The target is a response regulator receiver domain-containing protein from Cytophagales.

Target sequence: MKSSGLTCIVDDNPDFRILIHHFFTQSCPQHSILLFASGQALLDALPQMSPPPSLILLDRHMPGLDGHQTLELLKQHPIYKRIPVVMISAQASRKEIDGCYESGVNSFLSKNPDFTSLQEALSTVCRYWLDLNLIPSAL

Starting nanobody, numbered sequentially along the chain: QWQLVESGGGLVQAGGSLRLSCTASGFAISTAVMGWYRQTAGNEREWVAFILRSGRTYYADSVKGRFTISRDNAKNTVYLQMNSLKPEDTAVYYCAALDVERVEISWGQGTPVTVSS

The predicted pose of the binder on its target:
């Protein structure tokens, strides 16, 4: 069944959240989006989602529970570890990138301040993870 | 409700300048992410510039260095200063207001810009 997928977007900056939402909706109008201001807000909401989201876009640098810590909690969970996580960061050292991959991140992208490049990246993420990536049929 | 009215479009020769204005009513522009989009015939509307609530600005690569978005909160108006215009800048230009709280976008009616060589 070709079905819409739910994408959760986690970013503490409300202006970036609405811009990412806007660009994603333009690129992937058949898929749905939920926005979260923090990793904790996502984690609190996940148990209420049936089925779980098909994709999580996760900002690396957030106050409090940051993106890497959120990733670790997701990947330690017996169900949520299966959800693809694409980390997005404006600046990341090689050590930070390697650490996220050690924690099980599925992909790591540069959060380019050029919104044209961000829009293109979000379109690519949608096409691969939501349109091409195989989703379990019995969710 | 949120309303946006663009003005300042017209015909200009390549290398020239235009200043677009977008006056808002029903909300204070300081509470929204404001932006400009453009649309050529047969294509989807594409973003040109944004100004965040903080005042930070972003530009599409095709206009960077030539276009400047700004706002005047007292006049509830957003501007797009377009310099060094090229024929490929020919489009209908739309003002957009992104409502951060309701996650909604309000659009203006558009103002046509034609750049002749």

All structures and outcomes here are computed predictions, and none has been confirmed by experiment.

The first candidate carries V33I in CDR1 and L52F in CDR2. The binder's Val33 rests against the target's Asp15 and Leu19, and its Leu52 also meets Asp15. As a result of these mutations, predicted affinity rises, and both are kept. Ile33 touches Asp15, while Phe52 reaches both Asp15 and target Phe115, suggesting that an aromatic ring spans this surface better than leucine. Elsewhere, binder Trp107 gains contact with target His22, binder Trp47 loses target Phe23 and Gln119, and binder Arg53 loses a backbone hydrogen bond to Asp15.

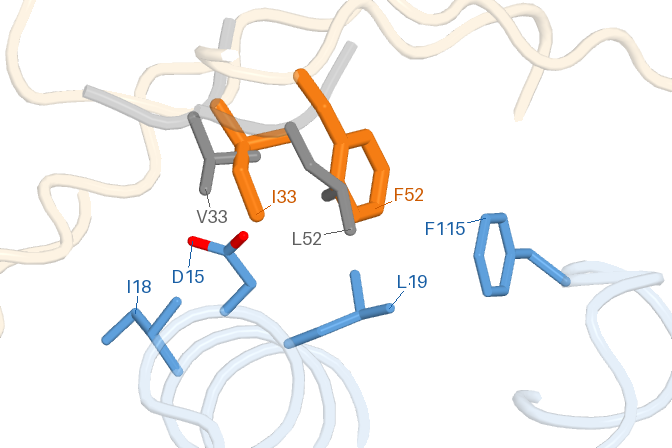
L52F and V33I beside target Asp15, Ile18, Leu19 and Phe115, with old side chains gray, new ones orange and target residues blue. Throughout, dashed lines are the polar contacts of just the one model drawn; a bond that most other predictions lack is treated as absent in the text.

The next candidate pairs F52N with I105L, replacing the new ring and a CDR3 isoleucine that lies against target His22. When these enter the best design so far, predicted binding is greatly weakened, and both are dropped. No reliable binding arrangement emerges. Small, polar asparagine probably cannot cover target Phe115 as the ring does, though Leu105 may contribute.

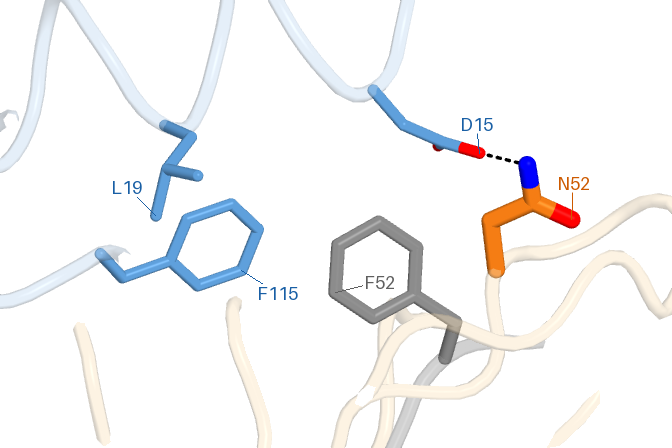
F52N with target Asp15, Leu19 and Phe115.

F50L and V100T come next. In CDR2, Phe50 sits against the target's Leu19, Phe23 and Phe115, while Val100 in CDR3 meets its Pro14 and Ile18. Following these mutations, the nanobody is predicted to bind far more weakly, so neither stays. Its position on the target becomes uncertain. Both changes plausibly erode hydrophobic packing, one by removing a ring and the other by swapping a methyl for a hydroxyl.

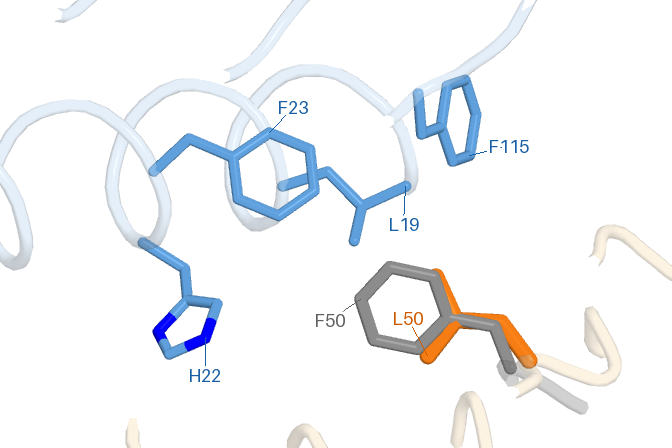
F50L with target Leu19, His22, Phe23 and Phe115.

Another candidate alters CDR3 with V103I and E104P. Val103 contacts target Leu35, and Glu104 only grazes target Ile18. With this pair, predicted affinity is gained, and both are carried forward. Ile103 lies along the target helix at His21, His22 and Thr25, while Pro104 brushes His22. Binder Ile33, Trp47 and Phe52 pick up target Ile18, Asp114 and Phe16, respectively, although some contacts go, including the hydrogen bond from binder Tyr37 to His22. Proline may stiffen the loop in a shape that presents the larger isoleucine to the helix, but their effects cannot be separated.

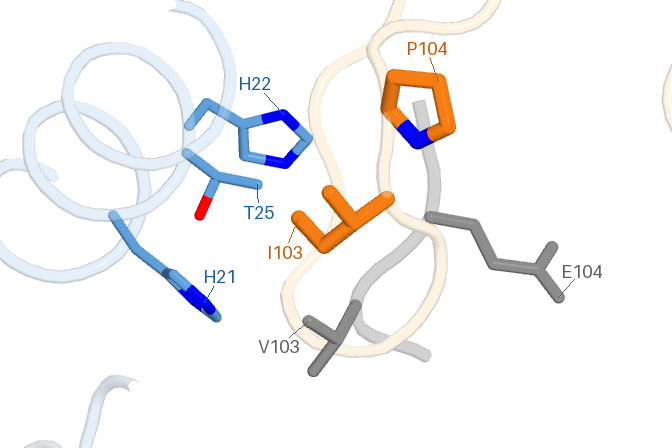
V103I and E104P with target His21, His22 and Thr25, the old binder laid onto the new pose.

I33V is then combined with Y58N. Binder Ile33 now touches target Asp15, Ile18 and Leu19, and Tyr58 in CDR2 leans on Pro113 and Phe115 of the target. Once these are introduced, modelled binding is much weaker, and the candidate is set aside. It has no dependable placement. Since the starting design docks with valine at position 33, losing the tyrosine ring is the likelier cause.

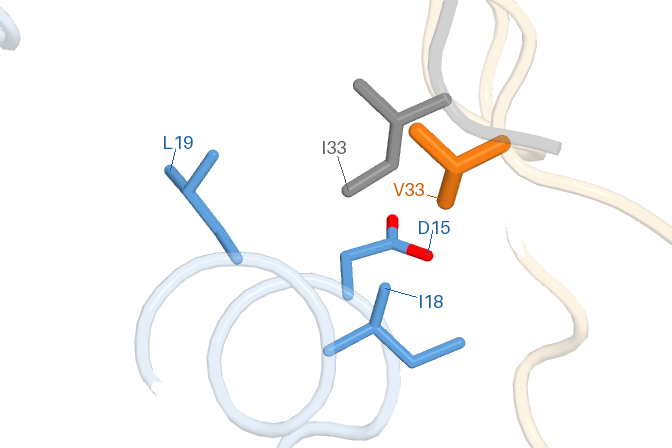
I33V with target Asp15, Ile18 and Leu19.

The following candidate brings I33H and F52Y. Both existing residues touch target Asp15 and Leu19, with Ile33 also reaching the target's Ile18 and Phe52 its Phe16 and Phe115. After these changes, the binder is expected to hold the target far less tightly, and neither is retained. The modelled complex is too uncertain to read contacts from. Each mutation puts polar atoms near hydrophobic side chains, where shedding water may cost more than it returns.

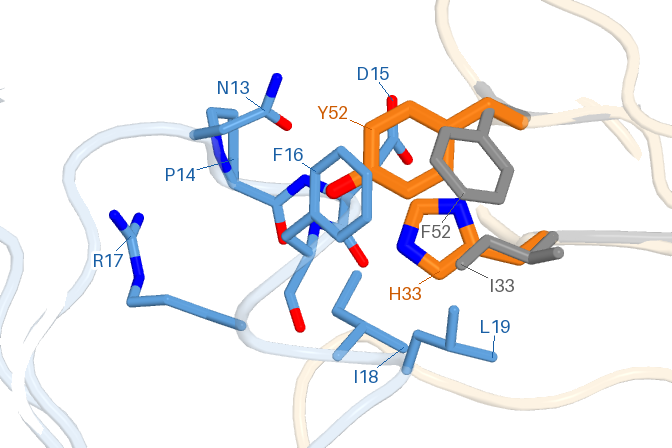
F52Y and I33H laid onto the earlier design's pose, with target Asn13, Pro14, Asp15, Phe16, Arg17, Ile18 and Leu19.

F52Y is also tried with Y58F, adding a hydroxyl to one ring and taking it from another. Both rings contact target Phe115, with binder Tyr58 also meeting target Pro113. As a result, much of the predicted affinity is lost, and the best design so far stands. No clear docking position is found. Position 52 may lack room for a hydroxyl, which would fit both candidates containing Tyr52, though the hydroxyl of Tyr58 could matter too.

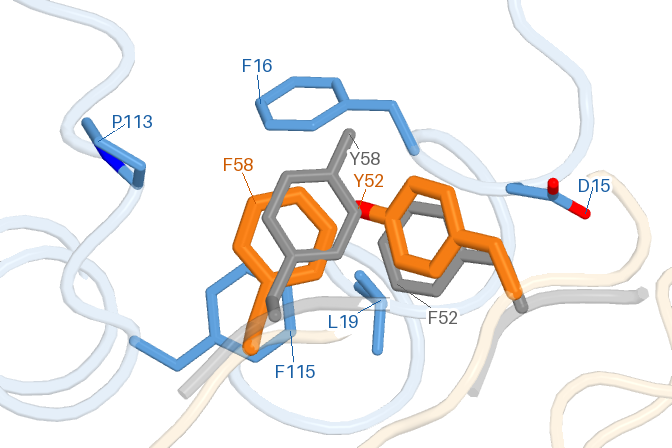
F52Y and Y58F with target Asp15, Phe16, Leu19, Pro113 and Phe115.

Next, F52R replaces the ring lying among target Asp15, Phe16, Leu19 and Phe115, and P104I replaces the proline that skims target His22. When they are added to the best design so far, computed binding falls sharply, and both are discarded. The binder cannot be placed with confidence. Although arginine could in principle pair with Asp15, its charge probably suits the hydrophobic neighbors poorly, and CDR3 may loosen without proline.

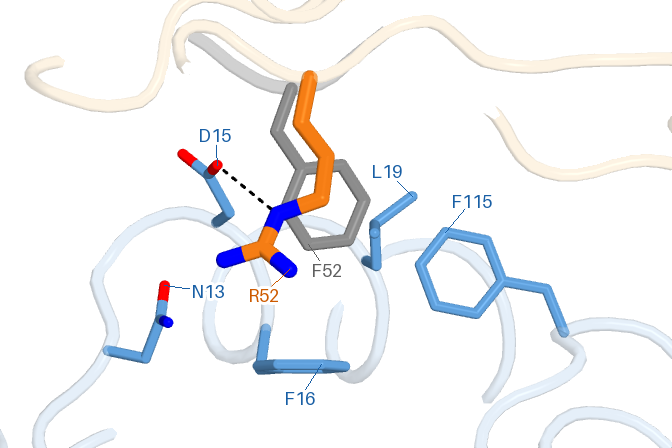
F52R with target Asn13, Asp15, Phe16, Leu19 and Phe115.

Y58H comes together with R102I. Binder Tyr58 covers target Pro113 and Phe115, whereas Arg102 in CDR3 makes only glancing contact with target His22. Following these mutations, predicted binding is far weaker, and neither is adopted. The prediction settles on no trustworthy interface. Histidine is smaller and more polar than tyrosine and may cover that patch less well, although an effect of Ile102 on the loop remains possible.

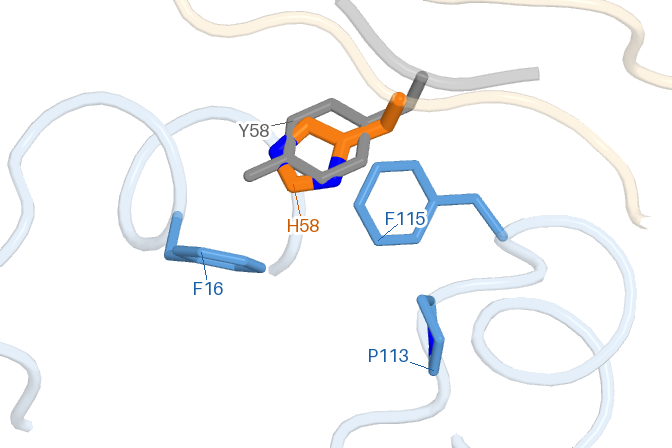
Y58H with target Phe16, Pro113 and Phe115.

I33F and I105N change two binder isoleucines. Ile33 nestles against target Asp15, Ile18 and Leu19, while Ile105 now only skirts target His22 and Gln26. The pair brings a large loss of predicted affinity and is left behind. With no credible complex to inspect, the cause is open: phenylalanine may crowd the helix, or asparagine may remove useful nonpolar surface at the edge.

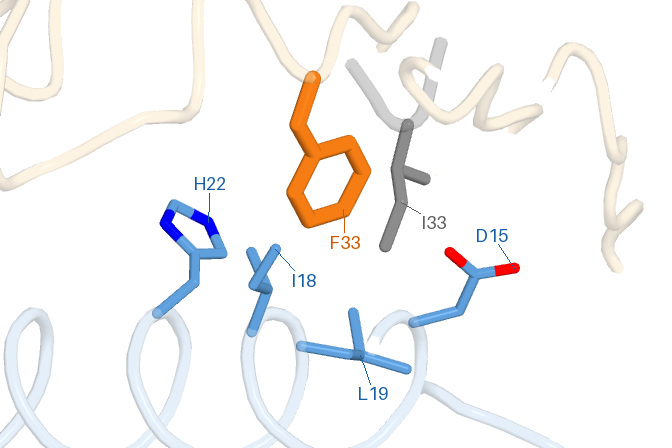
I33F with target Asp15, Ile18, Leu19 and His22.

Within CDR3, L98S is paired with P104I. Leu98 presses against target His22, which Pro104 touches only lightly. With these in the best design so far, binding is predicted to weaken greatly, so leucine and proline stay. The binding geometry is unresolved. Serine is probably too short to replace leucine against the histidine ring, and losing proline may again free the backbone.

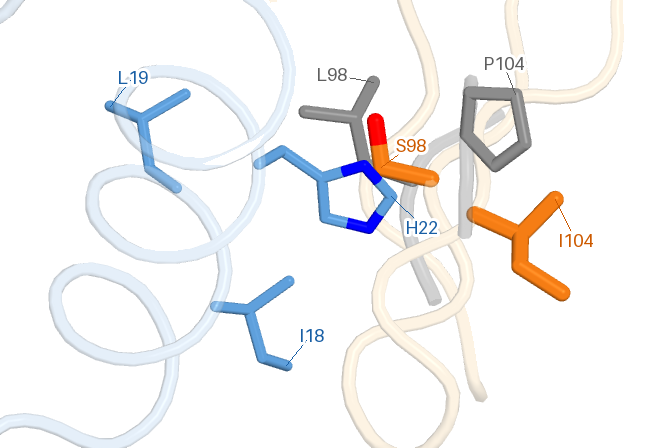
L98S and P104I laid onto the earlier design's pose, with target Ile18, Leu19 and His22.

The next candidate carries R53Q and P104E. Arg53 in CDR2 forms a salt bridge and, once again, a backbone hydrogen bond with target Asp15, and it lies against both Asp15 and target Ile18. Pro104 has just its light contact with target His22. Following these mutations, the nanobody is modelled as binding much more weakly, and both are rejected. Gln53 keeps the backbone bond and adds a side-chain hydrogen bond to Asp15, but the salt bridge and the Ile18 contact disappear. Glu104 finds no lasting partner, and binder Ile103 leaves His22. A neutral hydrogen bond may be a poor substitute for the charge pair, though the change in CDR3 could matter as much.

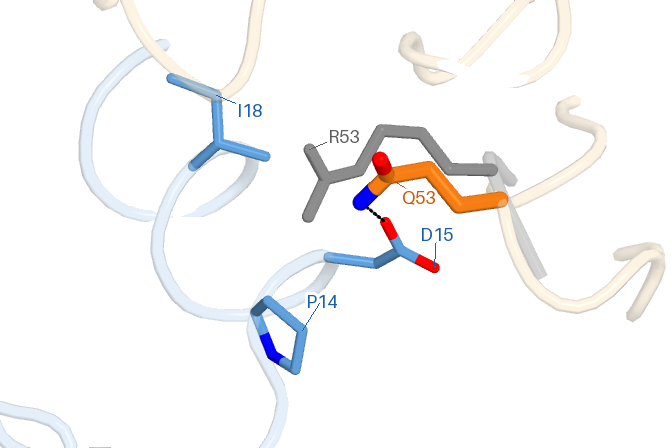
R53Q with target Pro14, Asp15 and Ile18.

F50T and Y58N exchange two CDR2 rings for small polar groups. Phe50 contacts target Leu19, Phe23 and Phe115, and Tyr58 contacts target Pro113 and Phe115. As a result of the exchange, computed affinity drops steeply, and it is not kept. The binder shifts: Thr50 hydrogen bonds to the Pro113 backbone and touches Phe115, while Asn58 meets Pro113. Binder Tyr37 gains hydrogen bonds to target Asp114 and the Phe115 backbone, and binder Ile33 trades target Ile18 for Phe115. However, the binder's Trp47 and Phe52 both lose Phe115, so the new polar bonds apparently do not repay the lost aromatic packing.

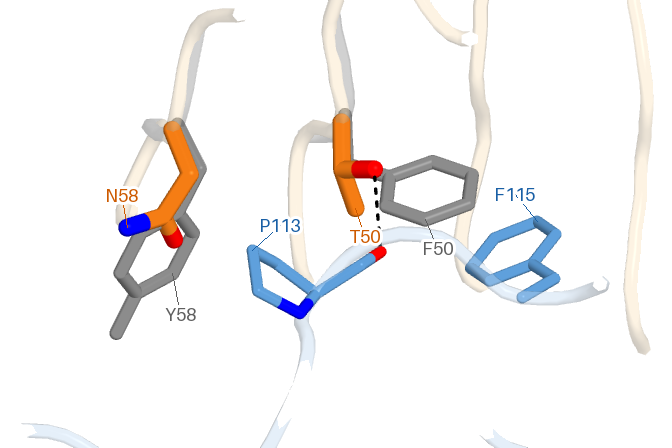
F50T and Y58N with target Pro113 and Phe115, the old binder laid onto the new pose.

F52D is then tested with Y58G. Between them, binder Phe52 and Tyr58 cover target Asp15, Phe16, Leu19, Pro113 and Phe115. When the pair is introduced, predicted binding is severely weakened, and both rings are retained. No convincing arrangement results. Aspartate probably repels Asp15, and glycine leaves no side chain to lay against Phe115.

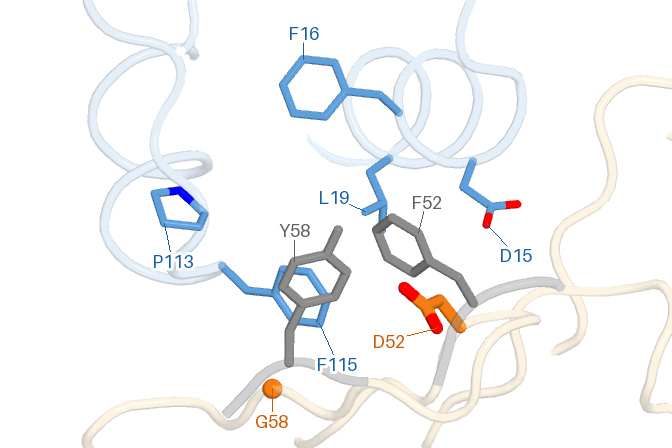
F52D and Y58G with target Asp15, Phe16, Leu19, Pro113 and Phe115.

Another candidate combines T31E in CDR1 with R56S in CDR2. Neither Thr31 nor Arg56 touches the target consistently. Following these mutations, the binder is predicted to bind more strongly, and both are carried forward. Glu31 and Ser56 make no stable contact either, so the contacts do not explain the gain. A more negative overall charge or a change in loop preferences might contribute.

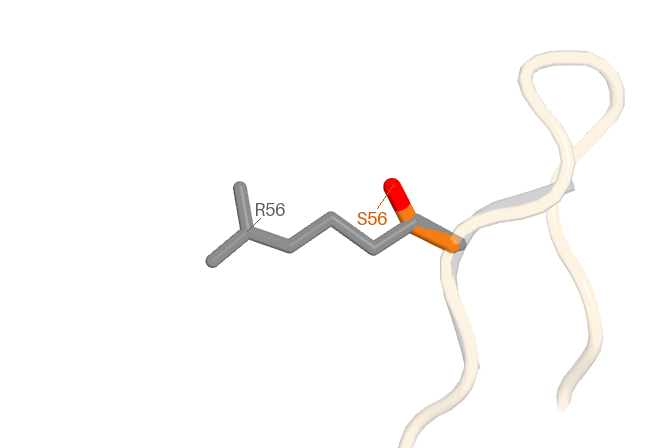
R56S, with no target residue close enough to be drawn.

R53Y is next paired with Y58A. Binder Arg53 holds its salt bridge to target Asp15 and touches target Ile18, while binder Tyr58 rests on target Phe115. These mutations cause a large loss of predicted affinity, and neither is taken up. The binder's placement is unreliable, but the chemistry suggests two costs: tyrosine cannot supply the positive charge, and alanine cannot supply the ring.

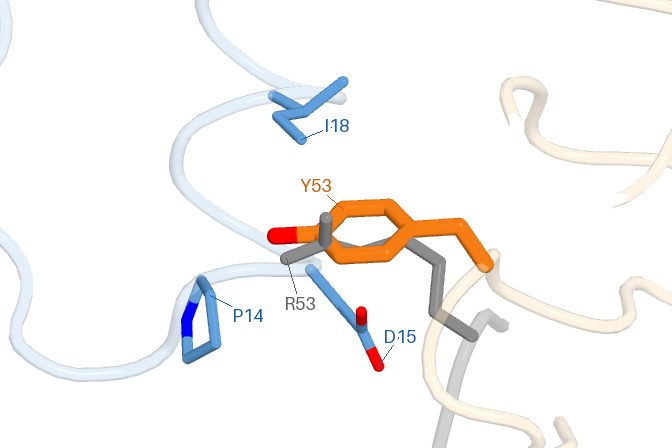
R53Y with target Pro14, Asp15 and Ile18.

The best design overall carries T31E, V33I, L52F, R56S, V103I and E104P. It is predicted to bind far better than the starting nanobody, with a confidently modelled interface.

Final sequence: QWQLVESGGGLVQAGGSLRLSCTASGFAISEAIMGWYRQTAGNEREWVAFIFRSGSTYYADSVKGRFTISRDNAKNTVYLQMNSLKPEDTAVYYCAALDVERIPISWGQGTPVTVSS

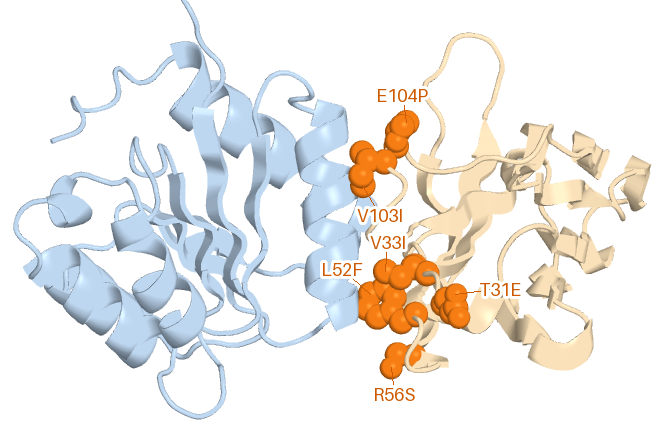
The whole final complex, with the target pale blue, the binder pale orange and side chains that differ from the start as orange spheres.

For this target, the predictions favor a binder that gathers aromatic side chains around target Phe115, using Trp47, Phe50, Phe52 and Tyr58, with the two phenylalanines also covering target Leu19. They favor a positive charge at binder position 53 to pair with target Asp15, supported by backbone hydrogen bonds from Arg53 and Ser54. Along the target helix, they favor aliphatic side chains: binder Ile33 and Val100 on Ile18, Leu98 on His22, Ile103 on His21, His22 and Thr25, and Ile105 on Gln26. The binder's Pro104 may help shape CDR3, while its Glu31 and Ser56 are favored together without steady contact.

The predictions disfavor candidates that shrink the rings at binder positions 50 and 58, put polar or charged groups at 52, remove the charge at 53, place a ring at 33, or make the aliphatic CDR3 contacts polar. Because the mutations come in pairs, these preferences are best supported where a pattern recurs with different partners, as it does at positions 52 and 58.